Scientist: The target is an HNH nuclease domain-containing protein.

Target sequence: MSFTQQELLDNFRYEDGKLFRTTGRNAGKECCVSTGNGYYRISLGNRTMLRHRAIFLMHHGYLPDLVDHVNTIKGDDRIENLREQTVPGNLRNIKYKKGMHVYPSGSKNWQVVFTINRKRVVKGTYDNYEVACSMAKMFRGQLYGIESIQ

Starting minibinder sequence: SKYSFSEKQKRKIKRYLRNMVAGFLKNGIHSDDEMIAMVMNLLKDVISPAKLRIIRRLMKKVLAEQ

The predicted pose of the binder on its target:
Amino acid sequence: MSFTQQELLDNFRYEDGKLFRTTGRNAGKECCVSTGNGYYRISLGNRTMLRHRAIFLMHHGYLPDLVDHVNTIKGDDRIENLREQTVPGNLRNIKYKKGMHVYPSGSKNWQVVFTINRKRVVKGTYDNYEVACSMAKMFRGQLYGIESIQ
Amino acid sequence: SKYSFSEKQKRKIKRYLRNMVAGFLKNGIHSDDEMIAMVMNLLKDVISPAKLRIIRRLMKKVLAEQ
């Protein structure tokens, strides 16, 4: 079970790289529990999430494979210091190009997503991860090729 | 031109469209109408509507070659 954007918005408030609870007995308190390796985490009931990933999801409405810190300082979770990263090709399979994005959609599906004009746009949904990756690779090559002709 | 493609440009576009058809077939997508719809949806965010109508015609020609 993953957190939704709305659950986070209903229970947390963002301020300058920090999250504060807005509900429950701890309302008003900052979420500052350290993981011991430079990250912070939040919890809601028995579920936990890294704070920087929660901040990203709250602001963007989706959650990439990786969210990293532009200035490389873990715990500096200001939204302007967070960037989306894809899993490198060597982590996913050498057949995938850098910049291809395939994201889970529901319990069984995978979305092919591109960034166009600084926005994430869904260009297909598939029930097989390897098909989604194959389609993403093909689409990326042909999309940029045709765009460059105009 | 803002509203059209040269014949050289159309030939290049057809090459990309043939690559897409091959990719669709490889991934189990065999319907001409589905392929056309997927290509139009892919390109609608980066190609003007006028040029997109031209690409739709080129896609139909590519599929007829198959």

All structures and changes in binding here are computed, not measured.

The first variant carries I13V, M20L and N27G. Binder Ile13 touches target Ile149, Met20 meets target Met138 and Gln142, and Asn27 contacts target Val131 and Met135 while hydrogen-bonding to Ser134. What happens?

Colleague: It ranks far worse than the start, with no reliable pose. Shrinking two side chains and putting glycine in a helix may cost both contact and stability.

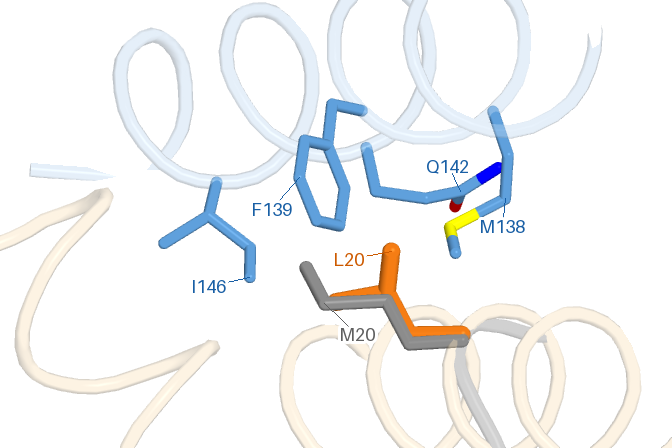
M20L, with the old side chain gray, the new one orange, and target Met138, Phe139, Gln142 and Ile146 blue. Dashes in these pictures mark polar contacts in a single prediction; some don't hold up in repeat predictions, and the text doesn't count them.

Scientist: What about N19Y, L42P and I47V? Asn19 hydrogen-bonds to target Gln142, Leu42 rests against target Lys123, Phe139 and Leu143, and Ile47 touches target Gln150.

Colleague: They are computed to be strongly unfavorable, and the binder's placement is uncertain. Proline probably disrupts its second helix.

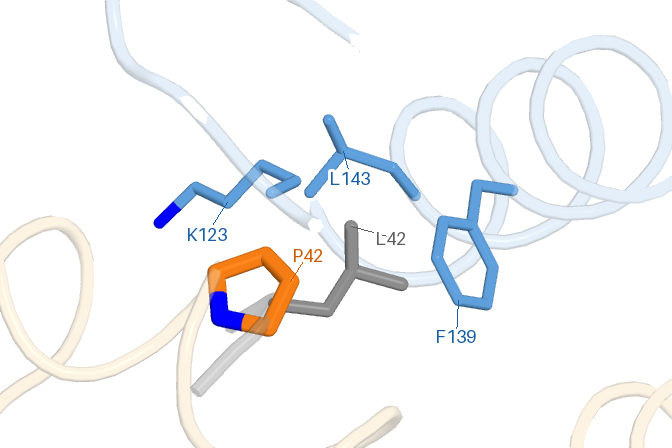
L42P beside target Lys123, Phe139 and Leu143.

Scientist: And F24D, L42V and K44Q? Besides Leu42, these alter Phe24, which covers target Met135, Met138 and Phe139, and Lys44, which grazes target Lys123.

Colleague: That variant comes out far behind in the prediction, without a dependable pose. Aspartate's charge likely suits that nonpolar patch poorly.

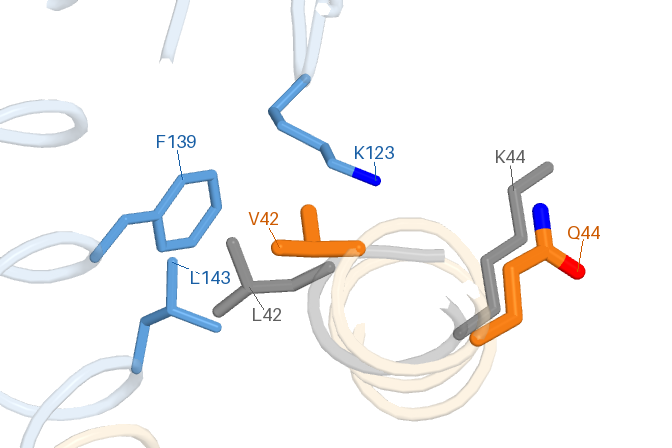
L42V and K44Q with target Lys123, Phe139 and Leu143.

Scientist: Next are K12L, Y16R and V46I. Lys12 touches target Ile149, and Tyr16 lies along target Gln142, Gly145, Ile146 and Ile149. Loop residue Val46 contacts target Ile116, Leu143 and Glu147, with a backbone hydrogen bond to Gln150.

Colleague: This ranks better and becomes the running best. Arg16 hydrogen-bonds to target Gln142, while binder Asn19 stops doing so. Leu12 keeps its predecessor's contact, and Ile46 keeps all but target Ile116. The arginine's bond and the added nonpolar surface may both help.

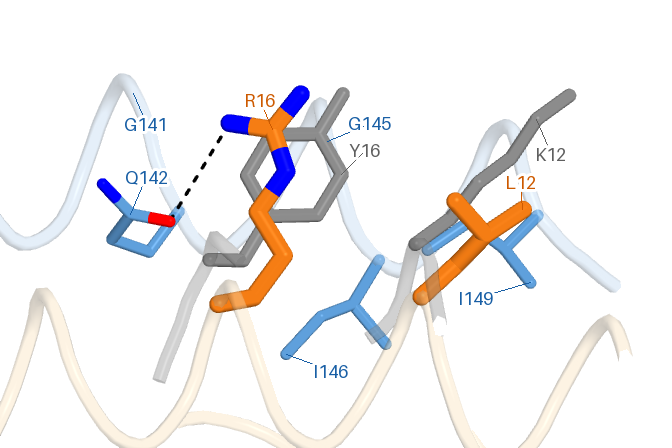
Y16R and K12L with target Gln142, Gly145, Ile146 and Ile149.

Scientist: How do I13L and D45E fare? Ile13 touches target Ile149, while Asp45, in the loop, meets target Phe114 and forms a salt bridge with Lys123.

Colleague: They are predicted to boost binding, and both carry forward. Leu13 adds target Ile146. Glu45 keeps the bridge, contacts target Ile116 and Val121, and makes a backbone hydrogen bond to Asn117. Binder Arg16 also bonds to target Gly141's backbone. Better reach at both substituted positions is a plausible reason.

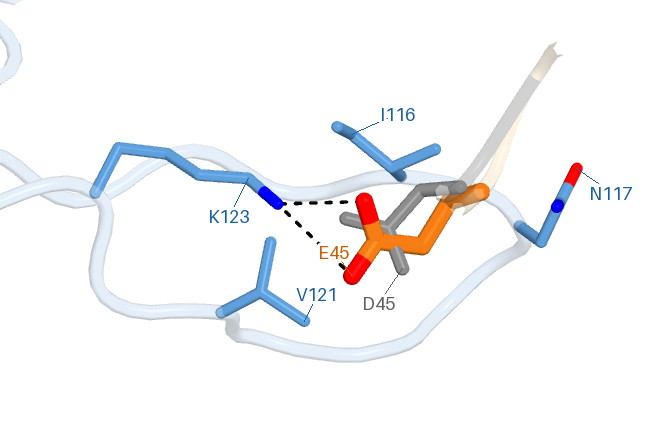
D45E with target Ile116, Asn117, Val121 and Lys123.

Scientist: Then L13I, R16Y and L25K? Leu13 spans target Ile146 and Ile149, Arg16 bonds to target Gly141 and Gln142, and Leu25 has no lasting target contact.

Colleague: The variant ranks far worse. Ile13 loses target Ile146, and Tyr16 makes neither hydrogen bond, which probably loosens the first helix's hold. Lys25 might also disturb the binder's fold.

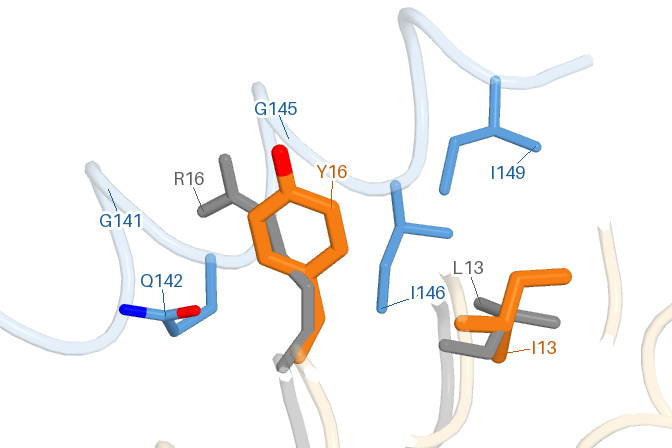
R16Y and L13I with target Gly141, Gln142, Ile146 and Ile149.

Scientist: Consider K8L, K44V and K61E, one in each helix. Lys44 brushes target Lys123, and the other two make no consistent contact.

Colleague: This comes out ahead in the prediction and is the new running best. The new side chains engage the target no more than before. Elsewhere, binder Phe5 gains target Gln150 and Met20 gains target Phe139, while Arg16 loses its bond to target Gly141. The contacts don't clearly explain the improvement.

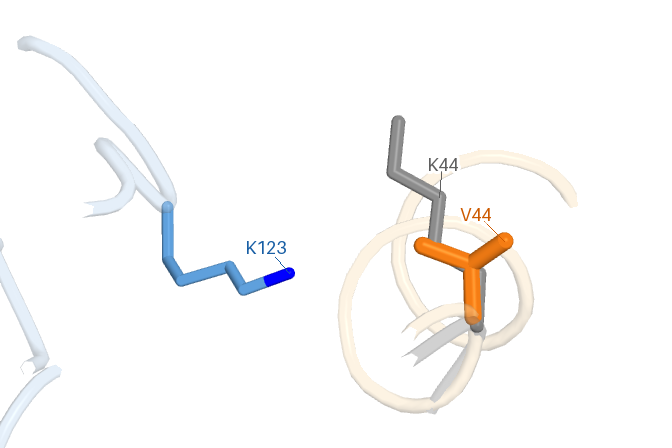
K44V beside target Lys123.

Scientist: What of L8V, F24Y and E45L? Leu8 is off the interface, Phe24 covers the target's methionine patch, and Glu45 pairs with target Lys123.

Colleague: Binding is predicted to diminish sharply. The pose shifts, and Tyr24 leaves target Met135 and Phe139 and hydrogen-bonds to Gln142, which binder Arg16 releases. Leu45 touches several target residues but cannot form the salt bridge. The new contacts apparently don't repay the losses.

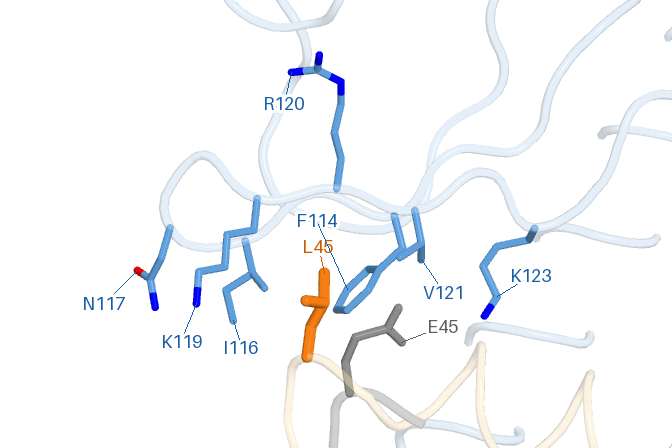
E45L with target Phe114, Ile116, Lys119, Arg120, Val121 and Lys123.

Scientist: And L8P with L13F? Leu8 has no steady partner, and Leu13 sits against target Ile146 and Ile149.

Colleague: The pair is computed to be highly unfavorable. Phe13 retains both contacts, but binder Phe5 loses target Gln150 and Arg16 loses target Ile149. Proline may distort the first helix, or the ring may crowd it.

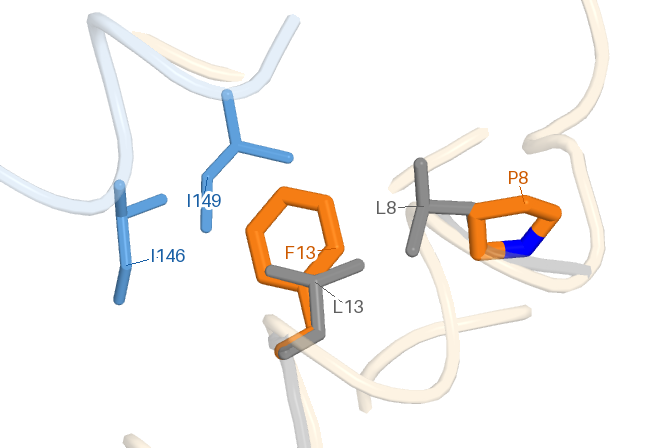
L13F and L8P with target Ile146 and Ile149.

Scientist: How about L13I and E45F? Leu13 touches those two target isoleucines, and Glu45 bonds to target Asn117 and Lys123.

Colleague: That variant is predicted to bind much more weakly. Ile13 misses target Ile146. Phe45 lies against target Ile116, Lys119 and Val121 but loses both polar links, which nonpolar bulk may be unable to replace.

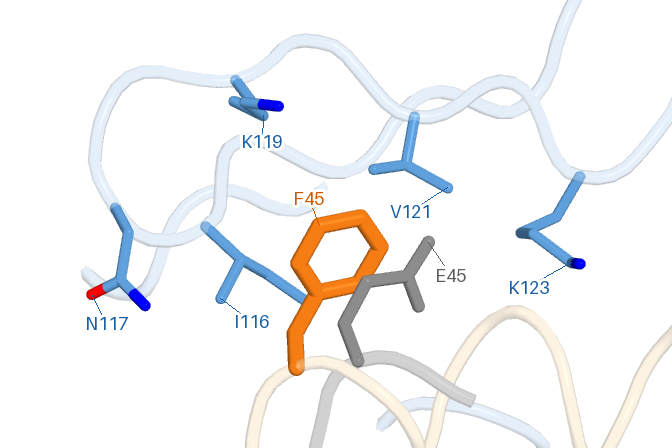
E45F with target Ile116, Asn117, Lys119, Val121 and Lys123.

Scientist: Take R15Y, F24W and N27L. Arg15 has no regular contact, Phe24 covers the target's methionines, and Asn27 hydrogen-bonds to target Ser134.

Colleague: It ranks far worse, and no trustworthy pose emerges. Tryptophan may be too large for the patch, and leucine's side chain cannot hydrogen-bond.

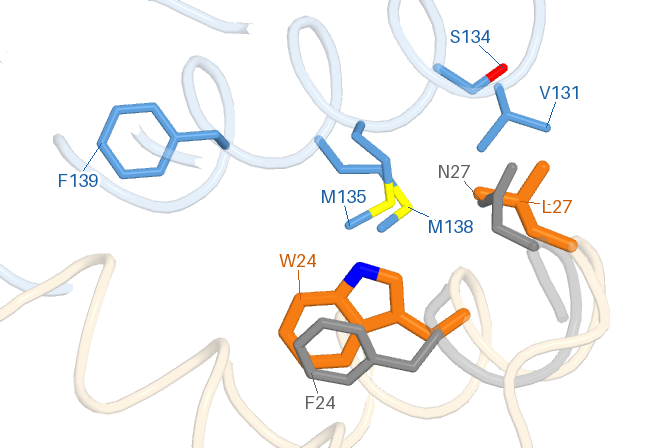
N27L and F24W with target Val131, Ser134, Met135, Met138 and Phe139.

Scientist: What do L13Y, M38L and N41W do? Leu13 meets the target's isoleucine pair, Met38 skims target Tyr126, Met135 and Phe139, and Asn41's backbone bonds to target Lys123.

Colleague: They fall far behind in the prediction, leaving the pose unresolved. Two large rings could crowd the interface.

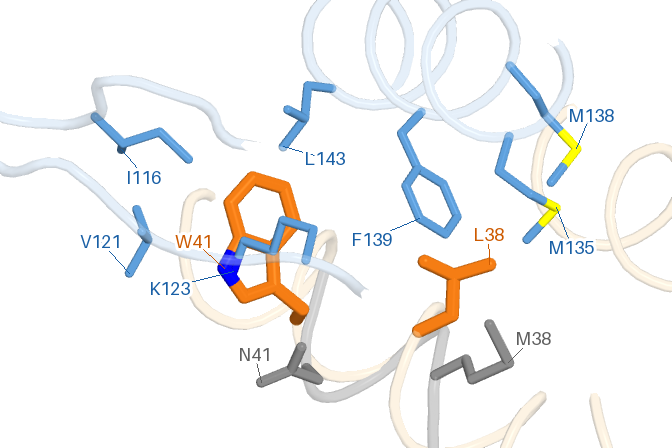
N41W and M38L with target Lys123, Met135 and Phe139.

Scientist: Suppose L8E accompanies L13I and E45F. Leu8 lies outside the interface, Leu13 reaches target Ile146, and Glu45 bridges to target Lys123.

Colleague: This too is computed to be strongly unfavorable. That contact and the bridge vanish again, suggesting the same weakness whether binder position 8 is nonpolar or charged.

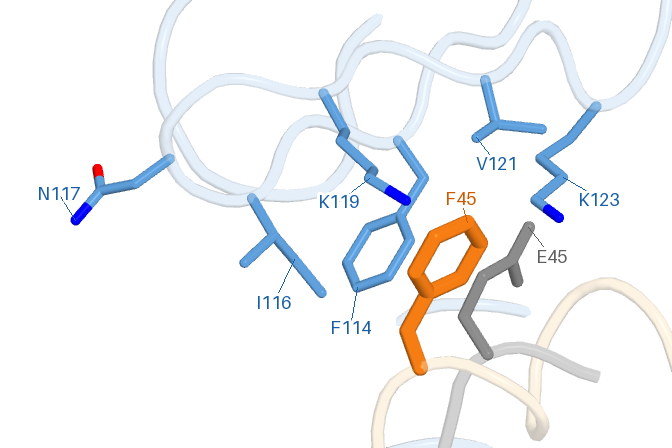
E45F with target Ile116, Asn117, Val121 and Lys123.

Scientist: And L13I, R16L and M20N? In the first helix, Leu13 touches target Ile146 and Ile149, Arg16 bonds to target Gln142, and Met20 contacts target Met138, Phe139 and Gln142.

Colleague: Predicted binding is much weaker, with no convincing pose. Changing three successive turns probably spoils the fit against the target's helix.

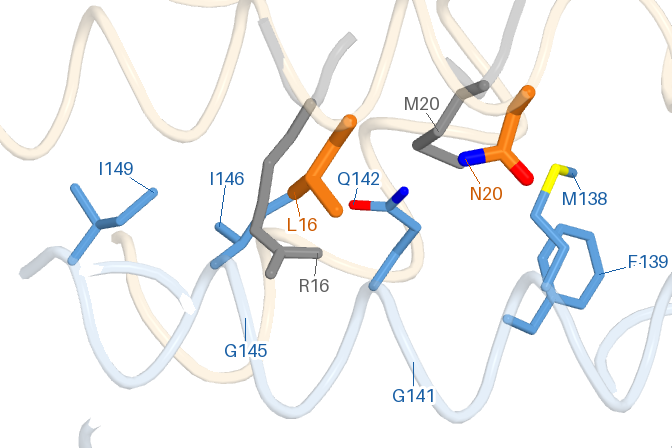
R16L and M20N with target Met138, Phe139, Gln142 and Ile146.

Scientist: What about F24Y with L42N? Phe24 and Leu42 both touch target Phe139, with Leu42 also against target Lys123 and Leu143.

Colleague: The variant ranks far worse and cannot be placed reliably. Both substitutions bring polar groups to a largely oily surface, where burying them is likely costly.

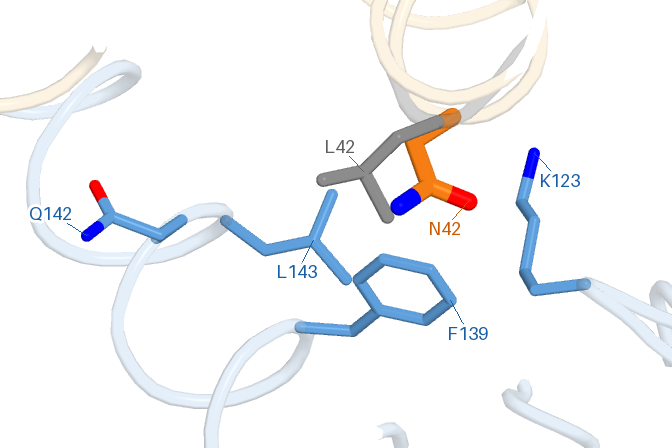
L42N with target Lys123, Phe139, Gln142 and Leu143.

Scientist: Next are L8E, R16L and V44I. Leu8 lacks a steady contact, Arg16 bonds to target Gln142 and lies along Gly145, Ile146 and Ile149, and Val44 grazes target Lys123.

Colleague: They are predicted to diminish binding greatly. Leu16 keeps only target Gly145 and Ile146, and binder Glu45 loses target Ile116 and Asn117. Arginine's length and polar tip may be what is missing.

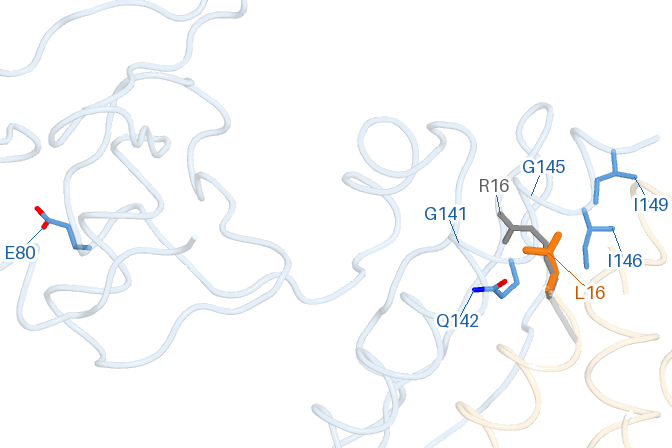
R16L with target Gln142, Gly145, Ile146 and Ile149.

Scientist: How do L8A, L13I and I46V compare? Leu8 is off the interface, Leu13 spans the target's isoleucine pair, and Ile46 contacts target Leu143, Glu147 and Gln150.

Colleague: They come out behind in the prediction. Val46 keeps the same contacts, but Ile13 again loses target Ile146, a plausible contributor.

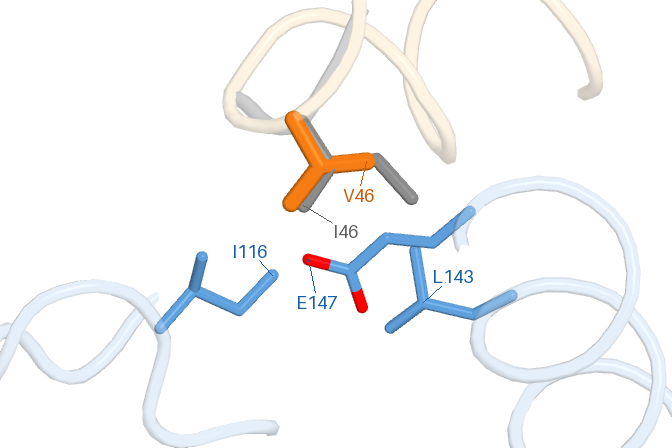
I46V with target Ile116, Leu143 and Glu147.

Scientist: And L12K, R16L and E45D? Leu12 touches target Ile149, Arg16 bonds to target Gln142, and Glu45 engages target Ile116, Asn117, Val121 and Lys123.

Colleague: This ranks far worse. Lys12 retains its contact, but Leu16 loses the hydrogen bond. Asp45 keeps the salt bridge while dropping target Asn117 and Val121, so the bridge alone seems insufficient.

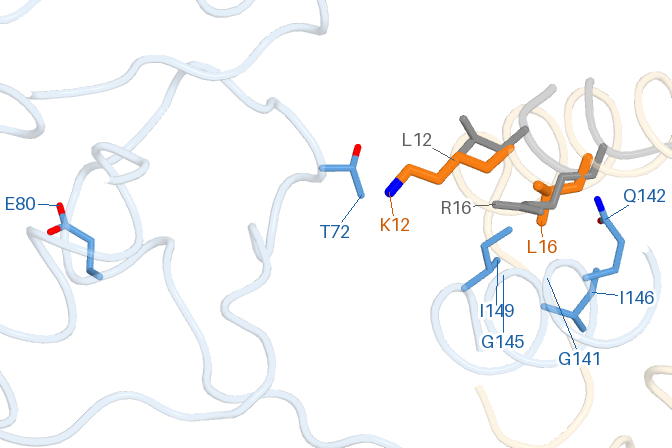
R16L and L12K with target Gln142, Gly145, Ile146 and Ile149.

Scientist: Which design is best overall?

Colleague: The one carrying K8L, K12L, I13L, Y16R, K44V, D45E, V46I and K61E. It ranks far better than the start, and its interface is confidently predicted.

Final sequence: SKYSFSELQKRLLKRRLRNMVAGFLKNGIHSDDEMIAMVMNLLVEIISPAKLRIIRRLMKEVLAEQ

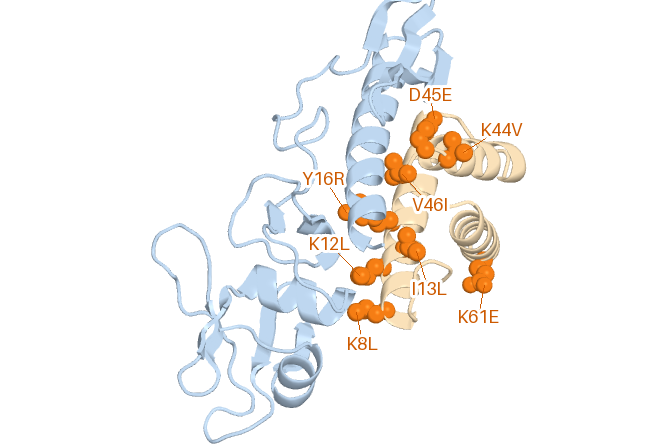
The final complex, with the target pale blue, the binder pale orange and side chains that differ from the start as orange spheres.

Scientist: What does this target want from a binder?

Colleague: The predictions favor a mostly nonpolar face along the target's helical surface: binder Leu12 and Leu13 at target Ile149, Leu13 also at target Ile146, Met20 and Phe24 over target Met138 and Phe139, and Leu42 and Ile46 at target Leu143. Polar links complete it, from binder Arg16 to target Gln142, Asn27 to target Ser134, and Glu45 to target Lys123 and Asn117.

Substitutions always come in groups here, so individual preferences are inferred. Still, the predictions argue against proline in the binder's helices, polar groups at 20, 24 or 42, beta-branched or aromatic residues at 13, and giving up the long, charged side chains at 16 and 45.